Interviewer: How does a small helical binder grip a site where aromatic and aliphatic side chains lie among charged ones? That is the problem posed by a chromate resistance protein ChrB domain-containing protein from Sphingomonadales.

The target sequence is: MSRQEPAAALEPATLIGRTWVTRRGVHVDRIACSWLIRRFIDPQARFRFVDAKTHQPAPGELRFDMSDAEFTHEGDRCSFETLLLHSGFAEDPGLSAIAEIIHELDIADGKFGRPETAGVGAMLSGVCAAIDDDIERIARASDALDQFYAFFSDRKSSR

The starting 65-residue minibinder is: MSEEERELERRIEELAKRLLAEDPEMQELRREARESGDPEMVRRVDFVLRQRFRMLAKRRIREQQ

Folding the sequences together gives this model.
């Protein structure tokens, strides 16, 4: 039996080979979620970017950071944090650091104070300003997020 | 990096490899990626498996003290 609430951690194999759906026009949290999905959860992920007003859920699709999604804001967590919790990677210090940054960029509640936050925000805003295509936004931002992950994972960045 | 840190890292990598080898479902995922002929898919799958099993290994070692 799971030691957590039903949504705390899903069986990893059930999250592989899936279609992951979110609102078109990806920004900060959705970009970071897409990165997390493809790098840590579902390497076979197929992404669909939809108009939330007209999208009809299809069987087998997983939704993130949209109304009534399986992986979206919960309590004081942004969608990235929720997805990280359900993925089983919540203890990874590099992902925890990124989660704190994305939380502050998305929610701006002052809960975390990582010094990299403004720089990451500027980078993500620049990607979105320069690129309209969602797949290309995710690809460009993912290159940078890979480097931040390596940076935070390499040593003493955990707190 | 201290010698203790290098030794711990080696233990993590060795245990991660063993845990992956004992997981038929993830071995199948790895095999499928290599048979796809898509180098990008191979990189994605190898990365996911590395991170997953390193995390599991770290957890296991921590529990052993």

Designer: It has to cover the nonpolar surface while accommodating the charges, and it mainly uses its third helix, with help from the second. Every structure and binding outcome here is computed rather than measured.

Interviewer: With that design as the parent sequence, what does Arg52 to Met do in helix 3?

Designer: It is predicted to weaken binding greatly. Arginine rests against the target's Pro12 and Phe89, whereas the variant has no reliable placement. Methionine keeps a flexible chain, so the missing charged tip may matter.

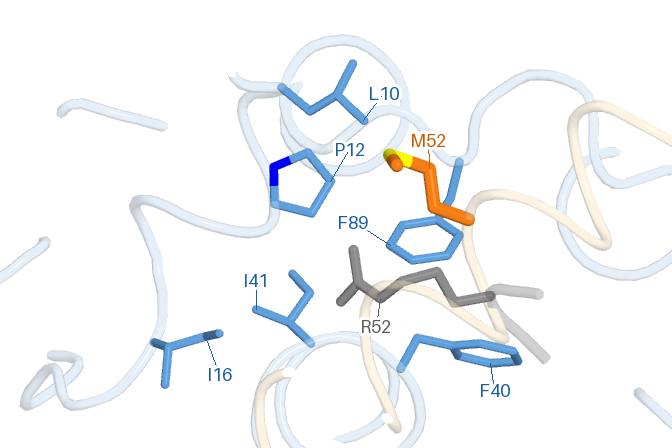
Arg52 to Met, with the old side chain gray, the new one orange, and target residues including Pro12 and Phe89 blue. Here and below, any dashes link polar atoms that lie close in one sampled model; the discussion ignores those that don't recur across predictions.

Interviewer: And Arg44 to Tyr, earlier in that helix?

Designer: The modelled interface deteriorates sharply. Arg44 touches the target's Pro43 and Arg38, despite sharing the latter's charge. Tyrosine removes that possible repulsion, yet no convincing complex emerges.

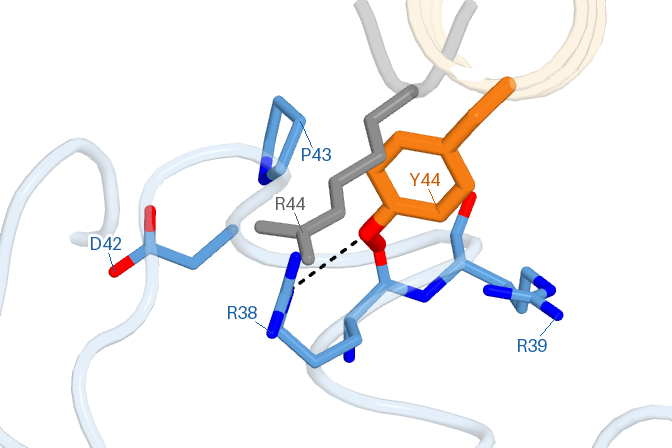
Arg44 to Tyr, near target Arg38 and Pro43.

Interviewer: What about Gln51 to His, also in helix 3?

Designer: The modelled interaction gets stronger, and this variant becomes the parent sequence. Both side chains meet the target's Phe40 and Phe89, but the hydrogen bond moves from target Tyr149 to Asp92. A small polar ring may suit this aromatic patch, even though binder Val48 and Arg52 lose contact with target Arg39 and Phe89, respectively.

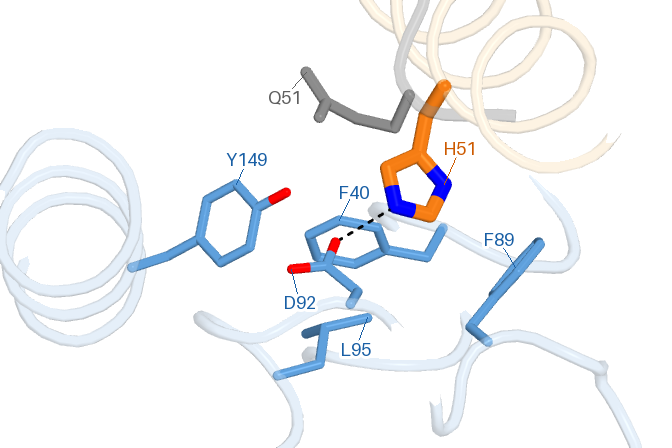
Gln51 to His, with target Phe40, Phe89, Asp92 and Tyr149.

Interviewer: With His51 in place, how does Arg44 to Phe fare?

Designer: Predicted binding is much weaker. Arginine's contact with target Arg38 gives way to an uncertain binding mode. As with tyrosine, a rigid ring may fit this charged spot poorly.

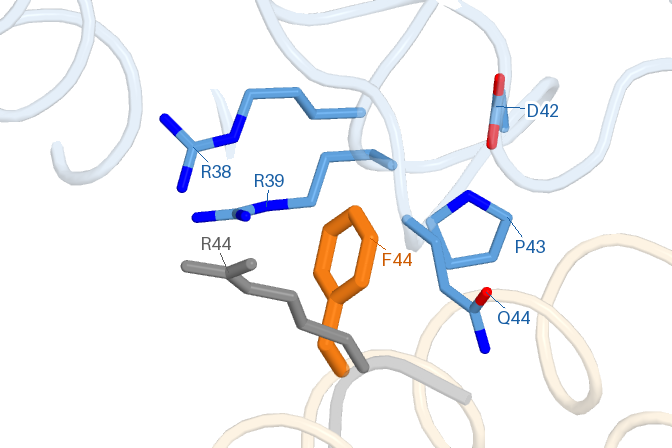
Arg44 to Phe, beside target Arg38, Arg39 and Pro43.

Interviewer: One helical turn along, what does Val48 to Leu do?

Designer: The modelled interface deteriorates badly. Valine touches the target's Phe40 and Pro43; leucine trades Phe40 for Ile41. Binder Leu29 also loses target Gln44, although Arg52 regains target Phe89. Leucine's shape may be the problem, since both residues are hydrophobic.

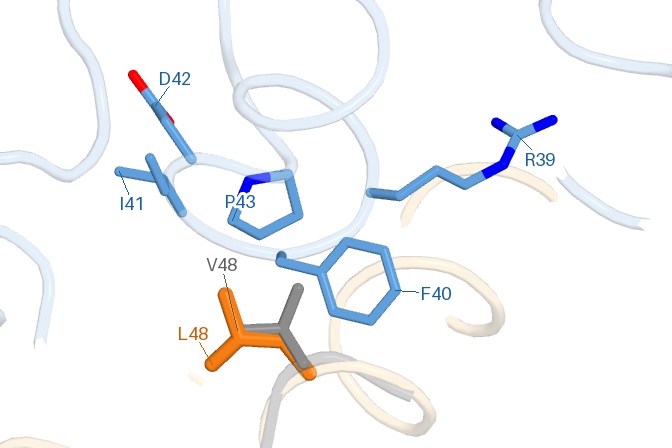
Val48 to Leu, with target Phe40, Ile41 and Pro43.

Interviewer: Over in helix 2, what about Leu29 to Arg?

Designer: That is predicted to weaken binding severely. Leucine lies against the target's Ile16 and Gln44, and with arginine the binder cannot be placed reliably. A longer, charged chain may disturb that packing.

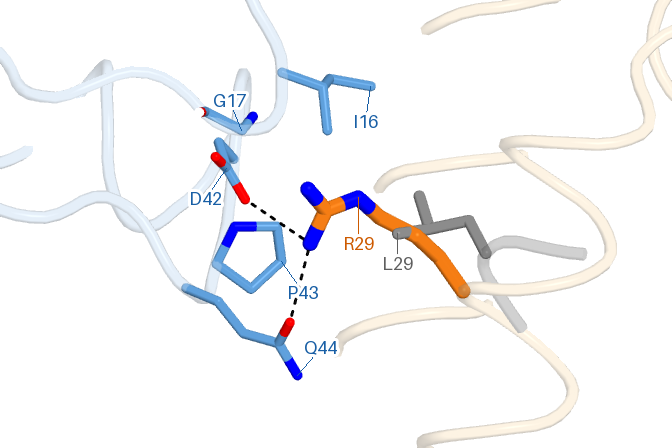
Leu29 to Arg, near target Ile16 and Gln44.

Interviewer: And Leu29 to Met?

Designer: The modelled interaction again gets far weaker, with no dependable arrangement replacing leucine's contacts with target Ile16 and Gln44. Methionine is uncharged, so leucine's compact, branched shape could explain both results.

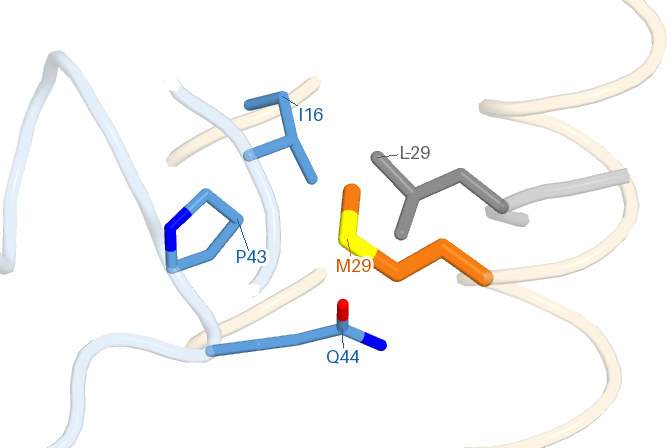
Leu29 to Met, with target Ile16, Pro43 and Gln44.

Interviewer: What happens with His51 to Tyr?

Designer: Predicted binding weakens greatly. Histidine touches the target's Phe40 and Phe89 and hydrogen-bonds to Asp92, while the variant's position is unresolved. The larger ring may not fit.

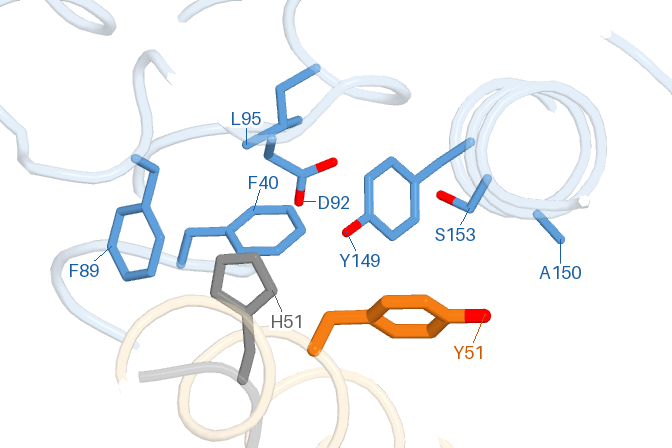
His51 to Tyr, among target Phe40, Phe89 and Asp92.

Interviewer: Further along helix 3, how about Met55 to Val?

Designer: The modelled interface deteriorates markedly. Methionine spans the target's Phe89, Glu91 and Asp92; valine yields no trustworthy complex. Its short, branched side chain probably lacks the reach.

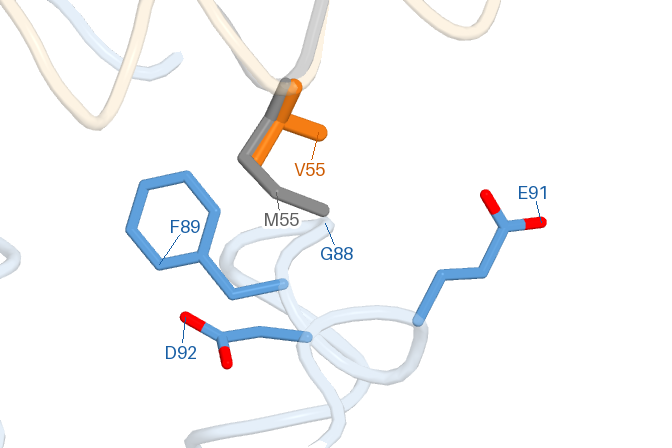
Met55 to Val, overlaid on the parent's pose, with target Phe89, Glu91 and Asp92.

Interviewer: What does Phe47 to Ile do in the same helix?

Designer: It is predicted to weaken binding. Phenylalanine rests on the target's Phe40, whereas isoleucine only grazes Arg39. Among other shifts, binder Arg43 approaches that like-charged Arg39, and His51 loses its hydrogen bond. Losing the contact between rings plausibly contributes.

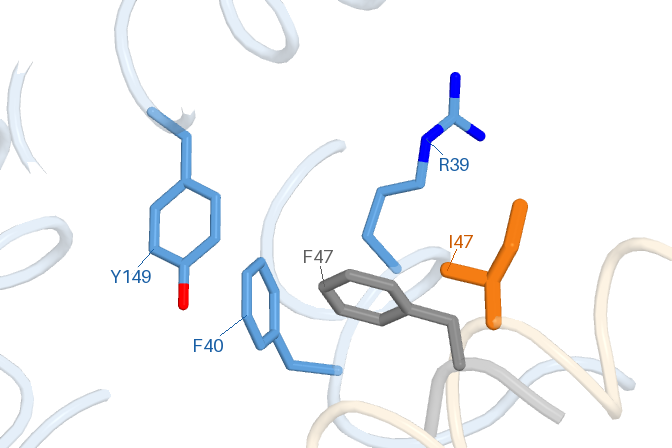
Phe47 to Ile, beside target Arg39, Phe40 and Tyr149.

Interviewer: And Met55 to Asn?

Designer: The modelled interaction gets much weaker, and the binder finds no clear placement. Like valine, asparagine is shorter than methionine and may be unable to cover target Phe89 and its acidic neighbours.

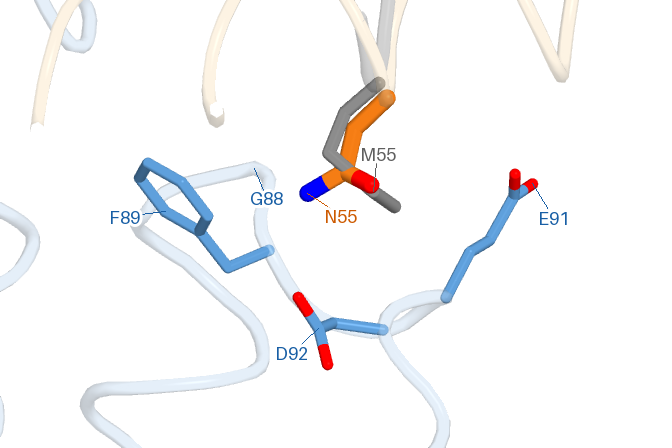
Met55 to Asn, near target Phe89, Glu91 and Asp92.

Interviewer: How does Val48 to Trp compare?

Designer: Predicted binding is essentially unchanged, so valine stays. Tryptophan keeps the target's Phe40 and Pro43, adds Pro12, Ile16 and Ile41, and hydrogen-bonds to the backbone of Phe40 and Ile41. However, binder Met26, Leu29 and Met55 all give up contacts, which may cancel the gain.

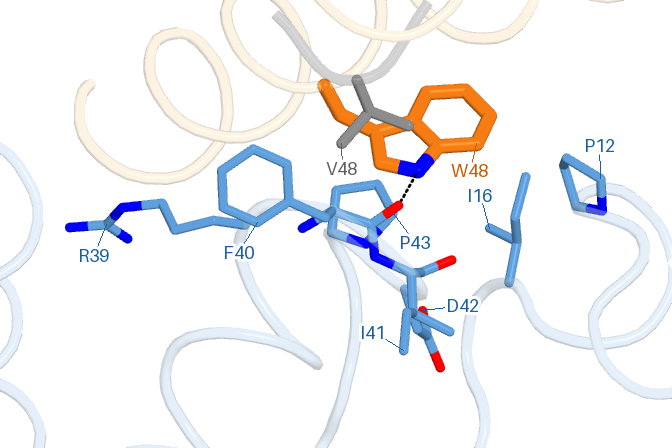
Val48 to Trp, with target Pro12, Ile16, Phe40, Ile41 and Pro43.

Interviewer: What about Arg52 to Tyr?

Designer: The modelled interface deteriorates severely. Arginine meets target Pro12, and although aromatic rings often sit well against proline, this variant has no credible bound arrangement.

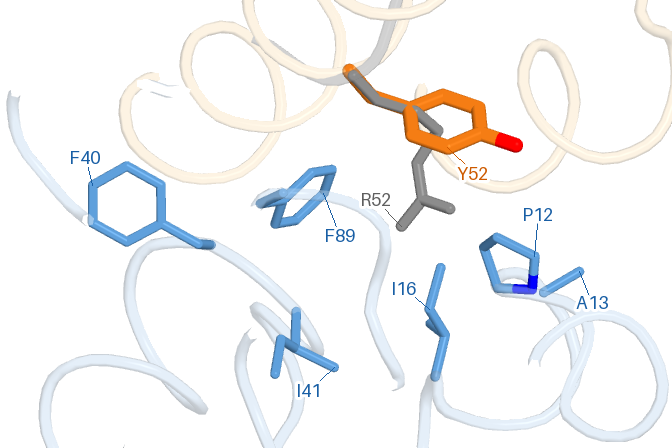
Arg52 to Tyr, superimposed on the parent's pose, near target Pro12 and Phe89.

Interviewer: And Arg44 to Gln?

Designer: The modelled interaction holds about steady, and the mutation is not carried forward. Glutamine replaces the like-charge contact with a hydrogen bond to target Arg38's backbone, and touches Arg39 and Pro43. Positive charge seems dispensable here if the chain stays flexible and polar.

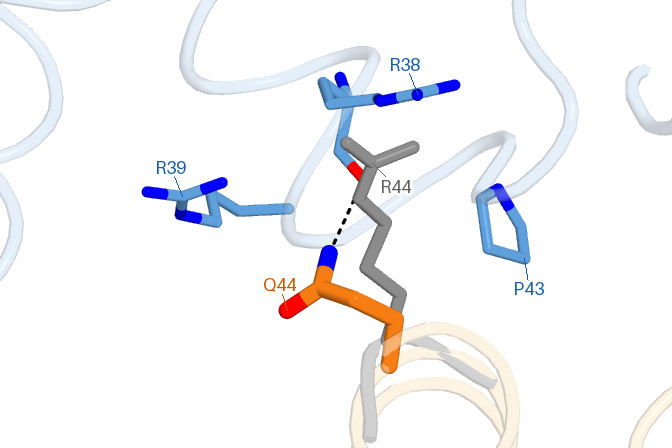
Arg44 to Gln, beside target Arg38, Arg39 and Pro43.

Interviewer: What does Arg52 to Val do?

Designer: It is predicted to weaken binding drastically, leaving the docking uncertain. Arginine's contact with target Pro12 does not by itself explain why methionine, tyrosine and valine all fare so poorly.

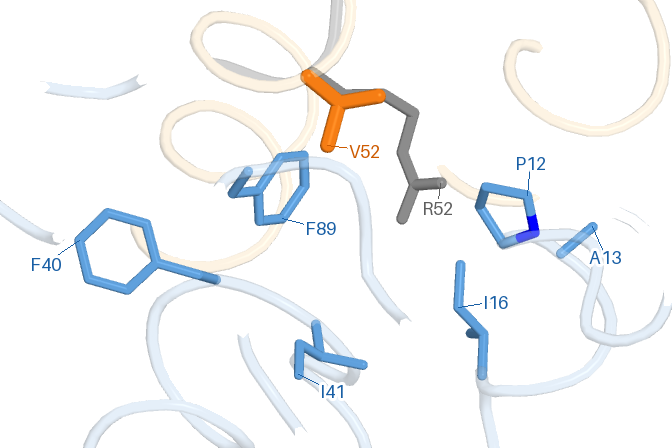
Arg52 to Val, laid onto the parent's pose, with target Pro12 and Ile16.

Interviewer: How about Arg44 to Leu?

Designer: The modelled interaction gets far weaker. The parent's contact with target Arg38 gives way to an ill-defined complex. Leucine has no ring, so hydrophobic bulk may be the common liability here.

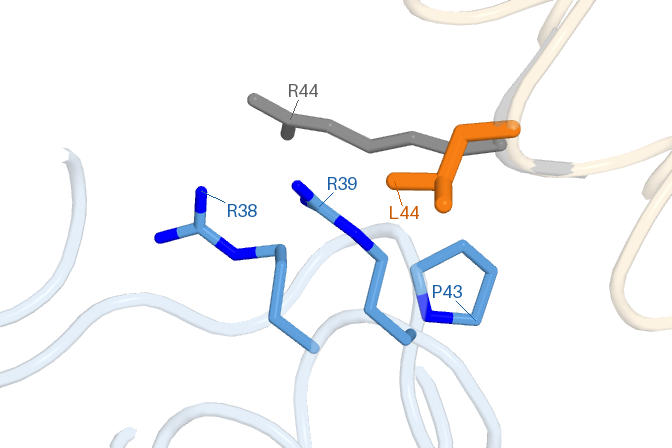
Arg44 to Leu, overlaid on the parent's pose, near target Arg38 and Arg39.

Interviewer: And Phe47 to Tyr?

Designer: The modelled interface deteriorates. Tyrosine keeps target Phe40 and adds Arg39, while binder His51 gains target Tyr149 but loses its bond to Asp92. The hydroxyl may shift the local fit, though the contacts give no clear cause.

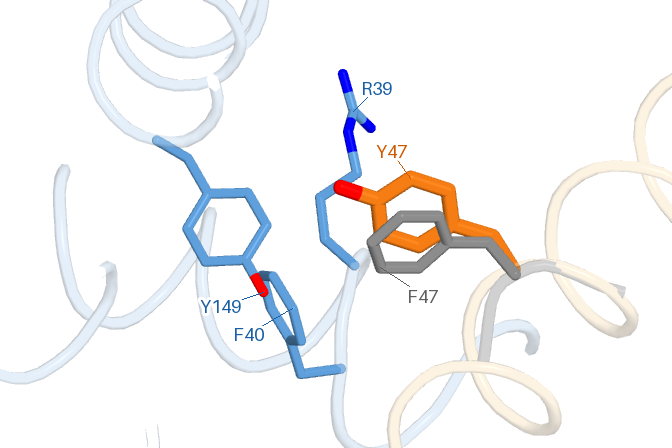
Phe47 to Tyr, with target Arg39, Phe40 and Tyr149.

Interviewer: What happens with Val48 to Tyr?

Designer: The modelled interface improves, making this the parent sequence. Tyrosine retains the target's Phe40 and Pro43 and adds Ile16 and Ile41. Binder Phe47 and His51 gain target Tyr149, and Met55 trades target Glu91 for Gly88. Met26 loses target Ile16, and His51's hydrogen bond goes, so that bond appears inessential. Tyrosine may succeed by extending nonpolar coverage without abandoning Phe40, as leucine does, or bringing tryptophan's bulk.

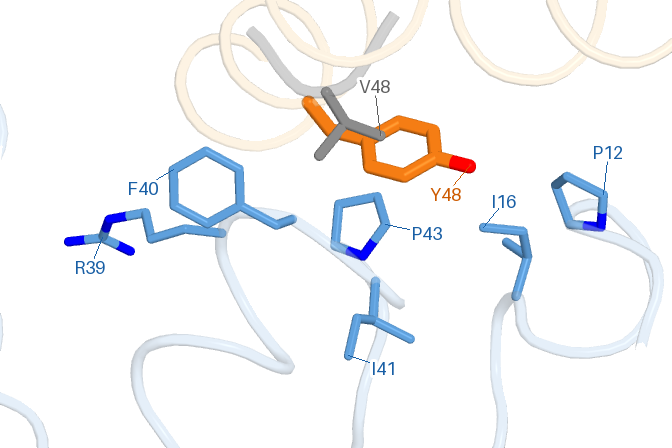
Val48 to Tyr, among target Ile16, Phe40, Ile41 and Pro43.

Interviewer: Which design is best overall?

Designer: The one combining Gln51 to His and Val48 to Tyr. It is predicted to bind far more strongly than the starting design, with a confidently modelled interface.

Its sequence is: MSEEERELERRIEELAKRLLAEDPEMQELRREARESGDPEMVRRVDFYLRHRFRMLAKRRIREQQ

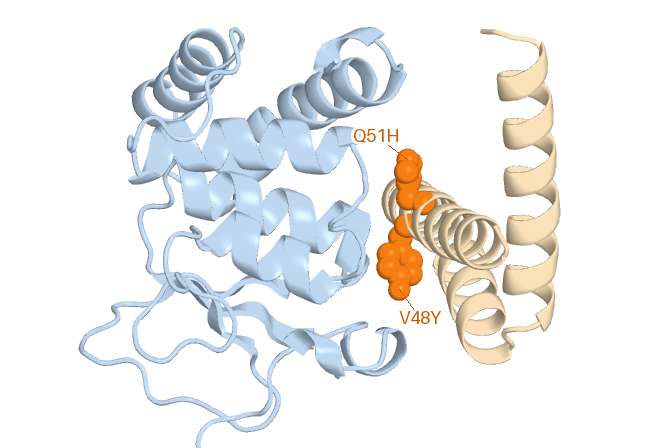
The whole complex, with the target pale blue, the binder pale orange, and the mutated side chains Tyr48 and His51 as orange spheres.

Interviewer: So what does this target want from a binder?

Designer: The predictions favor well-sized rings on helix 3 around the target's Phe40: phenylalanine at binder position 47, tyrosine at 48 reaching target Ile16 and Ile41, and compact histidine at 51 beside target Phe89 and Tyr149. Around that core, they favor leucine at 29, arginine at 52, a long methionine at 55, and flexible, polar arginine or glutamine at 44. Binder Arg62 keeps a salt bridge to target Glu91, though no variant tests its value.

They disfavor hydrophobic bulk at 44, isoleucine or tyrosine at 47, leucine at 48, tyrosine at 51 and shorter chains at 55, as well as every replacement tried at 29 and 52. Extra contacts alone do not ensure stronger predicted binding, so each side chain is best judged together with what its neighbours gain or lose.